# Shaping a minibinder against a death-on-curing toxin

A phenylalanine, its ring set beside a cysteine on a helix, is the landmark of this site. The target is a type II toxin-antitoxin system death-on-curing family toxin from a Rhodothermaceae bacterium. All structures here are modeled, so every effect on binding is a prediction, not a measurement.

Target sequence: MITRDHYRVELRDALRANQLAVGAKSRVLRESDLLSALGRPYHGYHESIYEKAAALVHAIIFNHAFFDGNKRTALYLVELLLKKSGYKLLGSDAEIYQNFCFVAAGKLSYEGLKEWLESIIVPLD

Starting binder, 90 residues: MSRRKRFLEYMKKFPEFVELIKLMKENGLSDDEIVDILMQLFQVMLKHGDDADVDFLKNALVEYAKKNNIDVTEEQAEEYVKKFLGFFKN

Computed backbone of the complex, before any changes:
Amino acid sequence: MITRDHYRVELRDALRANQLAVGAKSRVLRESDLLSALGRPYHGYHESIYEKAAALVHAIIFNHAFFDGNKRTALYLVELLLKKSGYKLLGSDAEIYQNFCFVAAGKLSYEGLKEWLESIIVPLD
Amino acid sequence: MSRRKRFLEYMKKFPEFVELIKLMKENGLSDDEIVDILMQLFQVMLKHGDDADVDFLKNALVEYAKKNNIDVTEEQAEEYVKKFLGFFKN
Repeated sequence: MITRDHYRVELRDALRANQLAVGAKSRVLRESDLLSALGRPYHGYHESIYEKAAALVHAIIFNHAFFDGNKRTALYLVELLLKKSGYKLLGSDAEIYQNFCFVAAGKLSYEGLKEWLESIIVPLD
Repeated sequence: MSRRKRFLEYMKKFPEFVELIKLMKENGLSDDEIVDILMQLFQVMLKHGDDADVDFLKNALVEYAKKNNIDVTEEQAEEYVKKFLGFFKN
């Protein structure tokens, strides 16, 4: 079995992802919320890649870490986390869009997001 | 079950989307056209940001429908978008 080290998403990754999402409008809403969201995968017991990905996405989107572009930023960051950790998403764009919008509306919990991610995250070959 | 059928069945679990789907069917849209439109609206919301409004989504829907030969008037598009956005309002 090949053990994969999980990439740790850094503040500069998040700032760059939001700039890519919204351009010159990029702005952190509350720095403490952003730092909390970035640390969330590594606080408590988030051992699997699925748990880390769910924690990251849910925290960025639900806590409104940025002034705008939180859903797109979360997508860029989870793709970065996964790619640098040796994984990829198989889900269709429609599935991804639906689930991220539901997280933002408070209609999909961390656990529901994790269960869905378990179905679409696979190792890179 | 196909991803498109699974998507539509999942949306029907929410009363707000049941009403939207019913309206779209009453206006003559097929199940495939309904799935296409709903998927497009989610994609636009994901890419646009947290403050997408009725006019932006309506214009995006009208343009999408024209490109894909889906029969949607501007008035119908506005009604669909208002109901769609209602799901995301508290």

Each round changes the incumbent, the best binder so far, and is judged against it.

## Round 1

Q: True or false: Q43Y/L46D/D50N/F87Y weakens predicted binding.

A: True. These changes fall in binder helix 3 (43 and 46), the following loop (50) and helix 5 (87). Neither design docks convincingly, so contacts cannot explain the drop. The starting binder stays.

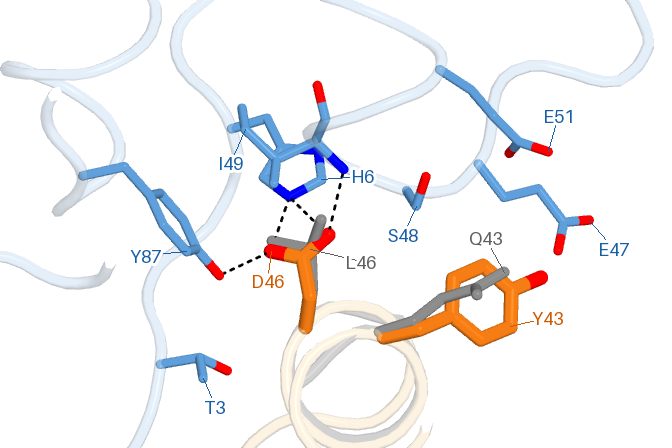
L46D and Q43Y near target H6, E47, S48 and I49, with the old binder overlaid on the new pose, old side chains gray, new ones orange and target residues blue. Here and below, any dashes link polar atoms that lie close in one sampled model; the description keeps to bonds found in a majority of the models.

## Round 2

Q: Claim: F42M/Q43N/L46Q/F87K is a better binder than the incumbent. Agree or disagree?

A: Disagree; it is predicted to bind worse. Helices 3 and 5 give up hydrophobic bulk, but with placement still uncertain, the cause is unknown. The variant is dropped.

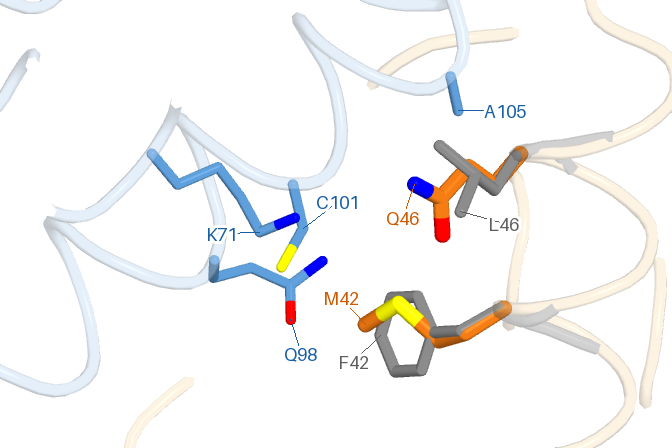
L46Q and F42M with target K71, Q98, C101 and A105, the old binder overlaid on the new pose.

## Round 3

Q: Does Y10N reduce how well the binder holds the target?

A: No, the modeled hold becomes far firmer. A defined pose emerges, with N10 on binder helix 1 grazing target Q98, N99 and F102. Such light contact suggests that the gain comes from removing an obstructing ring. Y10N is carried forward.

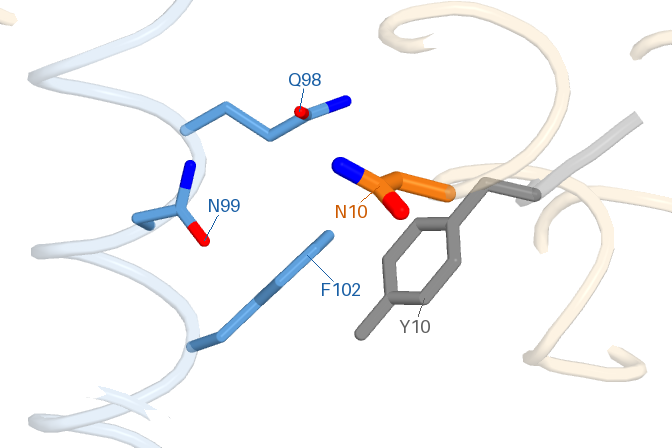
Y10N beside target Q98, N99 and F102.

## Round 4

Q: Is R6D/F14D/Q43K/L85K likely to harm binding?

A: Yes, harm is predicted. On binder helix 1, R6 loses its salt bridge to target E95. Loop residue 14 gains one to target K107 but stops packing on F102. K43 reaches target A94, while position 85 stays clear. The new contacts apparently cannot repay the losses, and the incumbent stands.

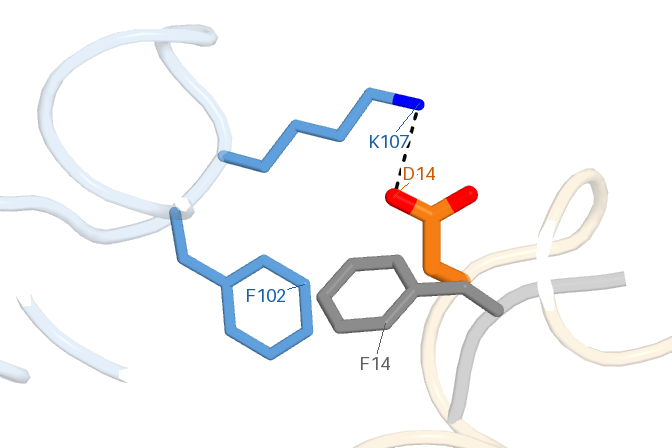
F14D with target F102 and K107.

## Round 5

Q: True or false: R3Q/N10D/M11Y/Q43N makes a weaker binder.

A: True, in the prediction. On binder helix 1, Q3 lacks arginine's salt bridge to target E95, and D10 only skims Q98 and F102. Y11 hydrogen-bonds to target Q98, but binder F7 loses its backbone bond there. N43 brushes target A94, and binder E16 pairs with K107. Making helix 1 more negative near E95 may be the cost. Nothing is kept.

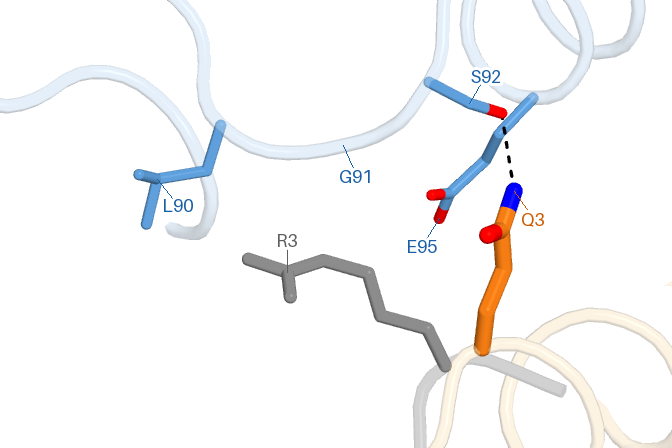
R3Q near target L90, G91, S92 and E95.

## Round 6

Q: Claim: F7Y/F42L/M45D/F88Y outdoes the incumbent. Agree or disagree?

A: Disagree; predicted binding is far worse, and no reliable pose remains. In the incumbent, F7 rests on target A94 and Q98, F42 on Q98 and C101, and F88 on C101, which M45 also grazes. Added polarity or a lost ring could spoil this packing, though no change is isolated. The set is discarded.

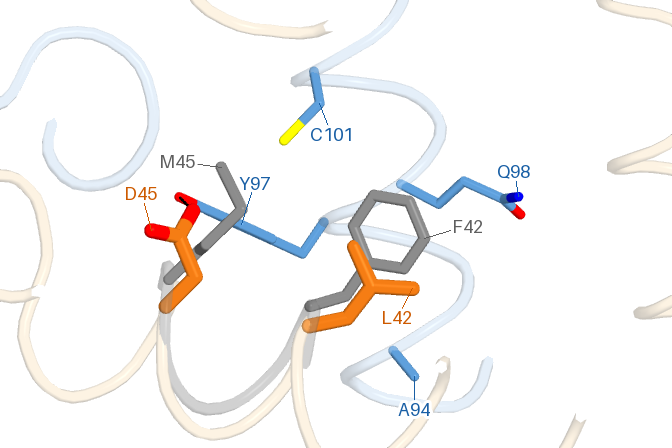
F42L and M45D with target A94, Y97, Q98 and C101.

## Round 7

Q: Does M45I/D50S/D51S/F87N loosen the binder's hold?

A: Yes, the modeled hold is reduced. I45 settles on target Y97, but N87 abandons the ring's packing on F102 and K107. S50 removes a like-charge encounter with target D68, along with a salt bridge to K71; position 51 makes no lasting contact either way. Losing F87 is a plausible cause. The incumbent remains.

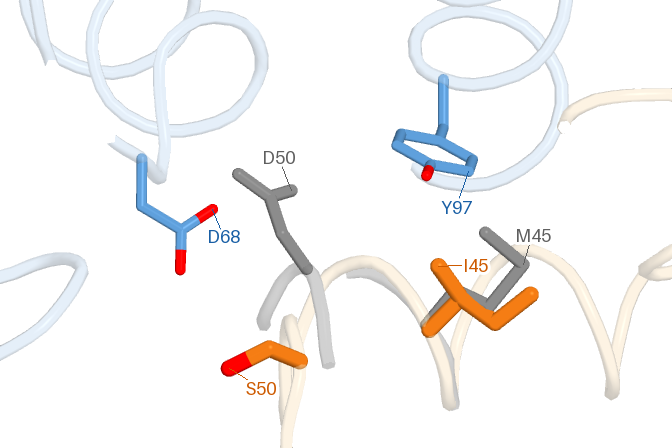
D50S and M45I with target D68 and Y97, the old binder overlaid on the new pose.

## Round 8

Q: Is M39E likely to be harmful?

A: Yes, the model finds it harmful. This helix 3 position still packs on target A94, as binder F42 now does too. However, binder L46 leaves target R72, and D50 loses its salt bridge to K71. A carboxylate near target D93 and E95 may nudge the helix aside. M39 stays.

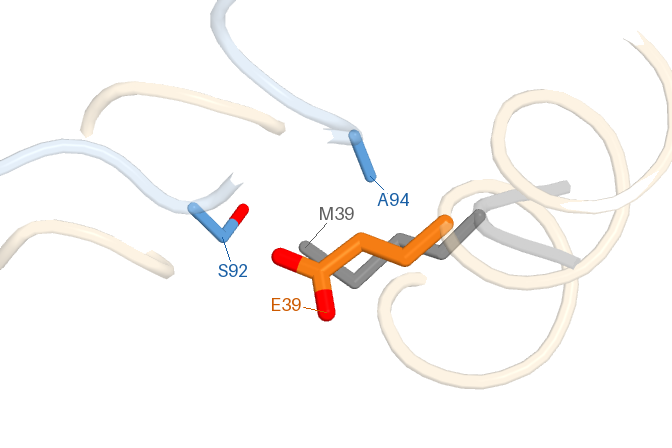
M39E beside target S92 and A94.

## Round 9

Q: True or false: F14L/K47T/D51E/F87W weakens binding.

A: True, and the predicted loss is large. L14 keeps target F102 but loses K107, and T47 lacks the backbone hydrogen bond to target R72. E51 stays clear. W87 extends its packing to target A105, and binder D50 bonds to H64. The contacts do not readily explain so steep a fall. The variant is dropped.

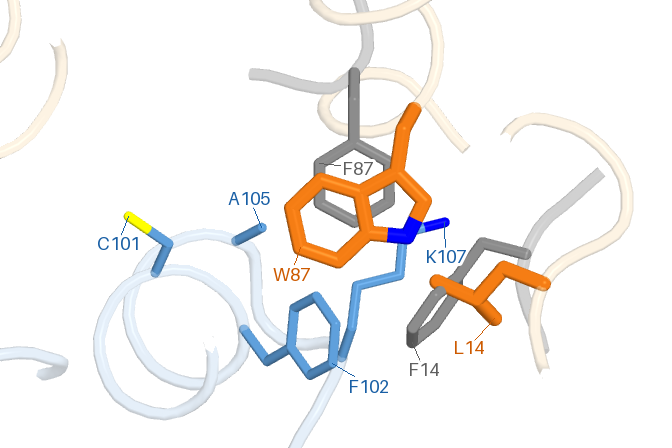
F87W and F14L around target C101, F102, A105 and K107.

## Round 10

Q: Claim: Q43Y/L46E/D50Q/F87L binds better than the incumbent. Agree or disagree?

A: Disagree; it is computed to bind far worse and no longer docks reliably. The changes remove binder L46, which packed on target R72 and Y97, together with F87's ring and D50's salt bridge. Q43 had no lasting contact. Several losses may add up, and the incumbent holds.

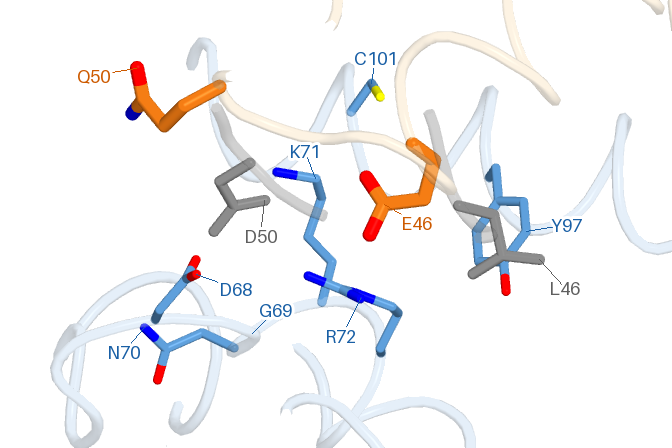
L46E and D50Q near target D68, K71, R72 and Y97.

## Round 11

Q: Does F17L/I34V/L46K/V54E reduce the binder's hold?

A: No, the predicted hold becomes firmer. K46 gives up target R72 but keeps Y97 and forms a salt bridge with D93. Lysine suits this spot, offering a carbon stem for the ring and a charged tip for the acid, though its share of the gain is untested.

L17 on helix 2 still packs on target F102, while positions 34 and 54 stay off the interface. Binder R6 gains a hydrogen bond to target S119, F88 reaches F102, and D50 loses K71. All four changes carry forward.

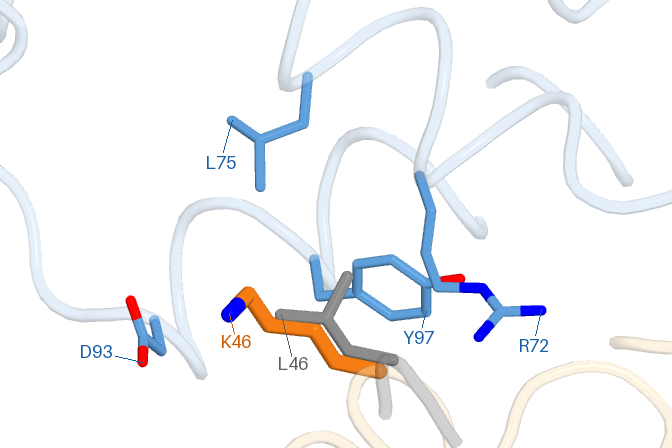
L46K with target R72, L75, D93 and Y97.

## Round 12

Q: Is M45K likely to harm binding?

A: Yes, predicted binding falls sharply and the pose becomes uncertain. Binder M45 only grazes target Y97 and C101, but a charge may be costly in these largely nonpolar surroundings. Methionine stays.

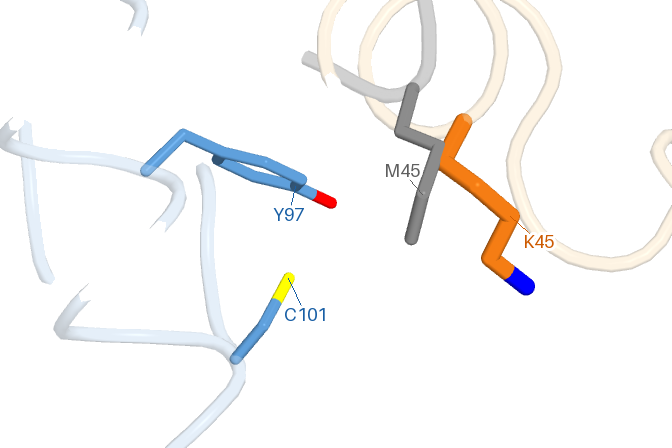
M45K beside target Y97 and C101.

## Round 13

Q: True or false: N10H/L17A/D50Y/F88Y makes a weaker binder.

A: True; it is predicted to be much weaker, with no dependable pose. In the incumbent, N10 hydrogen-bonds to target Q98, L17 packs on F102, F88 covers C101 and F102, and D50 lies near D68. A ring at position 10 may crowd the site again, but the other changes could also be responsible. None is kept.

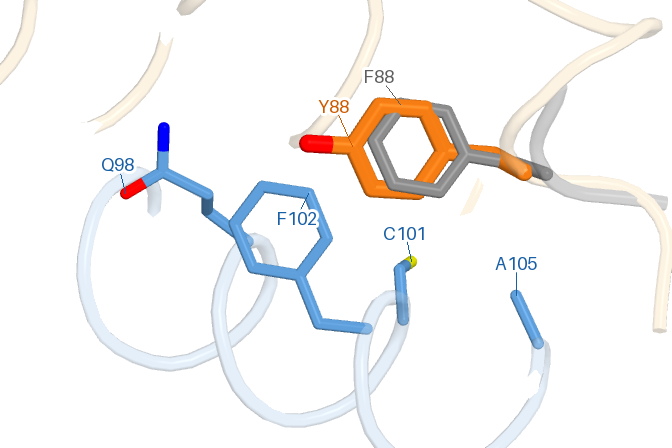
F88Y with target Q98, C101, F102 and A105, the variant overlaid on the earlier design's pose.

## Round 14

Q: Claim: R3N/F42Y/Q43N/D50E improves on the incumbent. Agree or disagree?

A: Agree, it is predicted to bind better. Y42 adds target A94 to its packing on Q98 and C101, while N43 only brushes D93 and A94. N3 gives up arginine's bond to the target L90 backbone, and E50 remains near the like-charged D68.

Binder R6 trades its bond to target S119 for packing on E95 and I120; F7 also meets E95, and M11 leaves Q98. The helices may seat better overall. This becomes the incumbent.

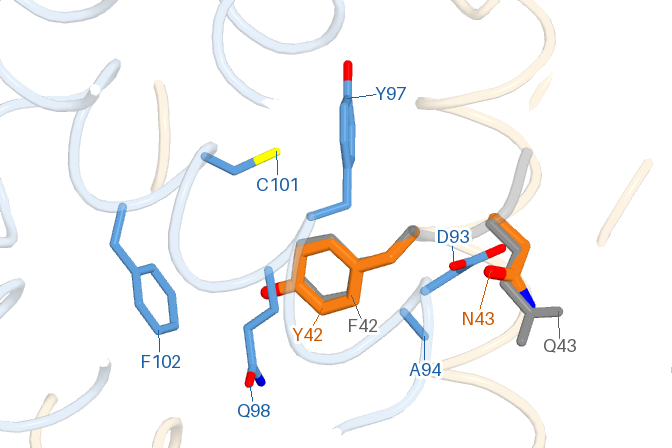
F42Y and Q43N with target D93, A94, Y97, Q98 and C101.

## Round 15

Q: Does Y42F reduce the hold on the target?

A: Yes, the modeled hold weakens. F42 keeps target Q98 and C101 but loses A94. Binder N10 loses a hydrogen bond to target E95, while M11 returns to Q98. This isolated reversal supports tyrosine, whose hydroxyl probably helps through added reach. Y42 stays.

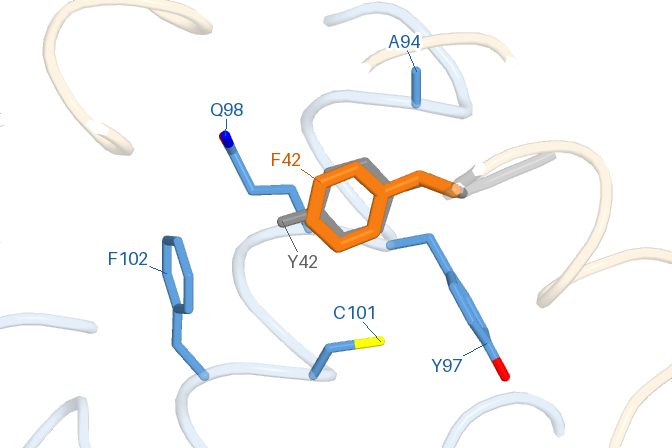
Y42F with target A94, Y97, Q98, C101 and F102.

## Round 16

Q: Is N3G/F14M/E16L/F87H likely to be harmful?

A: Yes, severe harm is predicted, and docking becomes unreliable. Binder N3 and E16 made only glancing contacts, whereas F14 and F87 both packed on target F102 and K107. Replacing these rings together probably undoes that cluster. The set is discarded.

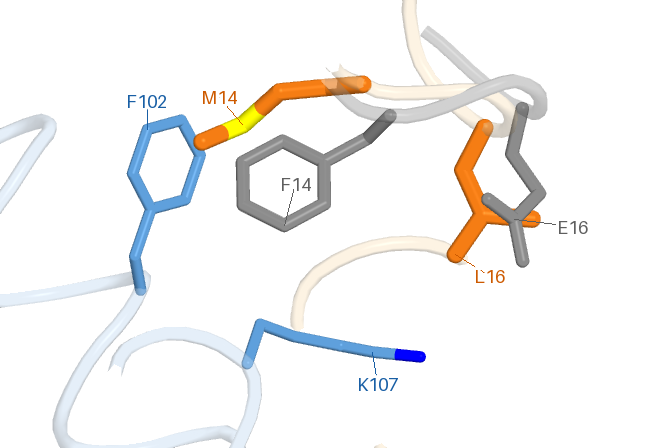
F14M and E16L with target F102 and K107, the variant overlaid on the earlier design's pose.

## Round 17

Q: True or false: N43K/M45W/K46R/N90I weakens binding.

A: True, by a wide predicted margin. R46 preserves the contacts with target D93 and Y97, and the terminal I90 still grazes A105. But W45 shifts from target Y97 to C101, and binder K43 and Y42 lose touch with A94. Tryptophan's bulk may displace helix 3. The incumbent stands.

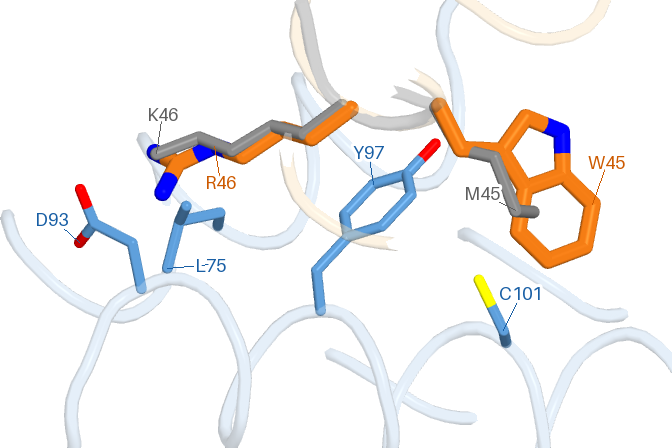
K46R and M45W with target L75, D93, Y97 and C101.

## Round 18

Q: Claim: M45K makes the present incumbent a better binder. Agree or disagree?

A: Disagree; it is predicted to bind worse, though less drastically than in round 12. Binder M45 packs on target Y97, whereas K45 only skims Y97 and C101. This again suggests that the position prefers a nonpolar side chain. M45 stays.

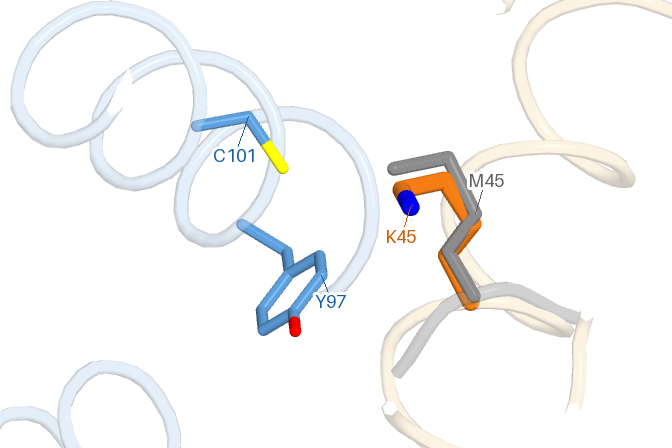
M45K with target Y97 and C101.

## What this target wants

The best design comes from round 14 and carries R3N/Y10N/F17L/I34V/F42Y/Q43N/L46K/D50E/V54E. It has a confidently modeled interface and is predicted to bind far better than the start.

Best design: MSNRKRFLENMKKFPELVELIKLMKENGLSDDEVVDILMQLYNVMKKHGEDADEDFLKNALVEYAKKNNIDVTEEQAEEYVKKFLGFFKN

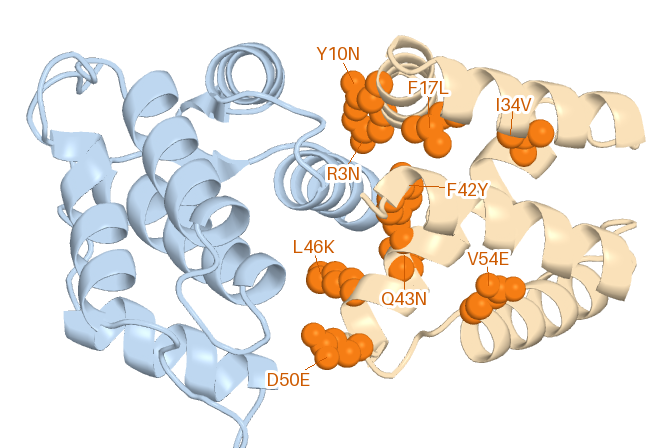
The whole complex, target pale blue and binder pale orange, with side chains that differ from the start as orange spheres.

The predictions favor a hydrophobic cluster around target F102: binder F14, L17, F87 and F88, with the rings also reaching K107, C101 and A105. Along the same target helix, they favor binder F7 and Y42 against A94 and Q98, M39 on A94, and M45 on Y97.

They also favor a small amide at binder position 10, hydrogen-bonding to target E95 and Q98, and positive side chains facing the acids: R6 for E95 and K46 for D93. Binder E50 still sits near target D68, an unresolved like-charge pairing.

Single changes argue against tyrosine at 10, glutamate at 39, phenylalanine in place of Y42, and lysine at 45. Replacing the binder's rings at 7, 14, 87 or 88 also looks unfavorable, although that evidence comes only from combined changes.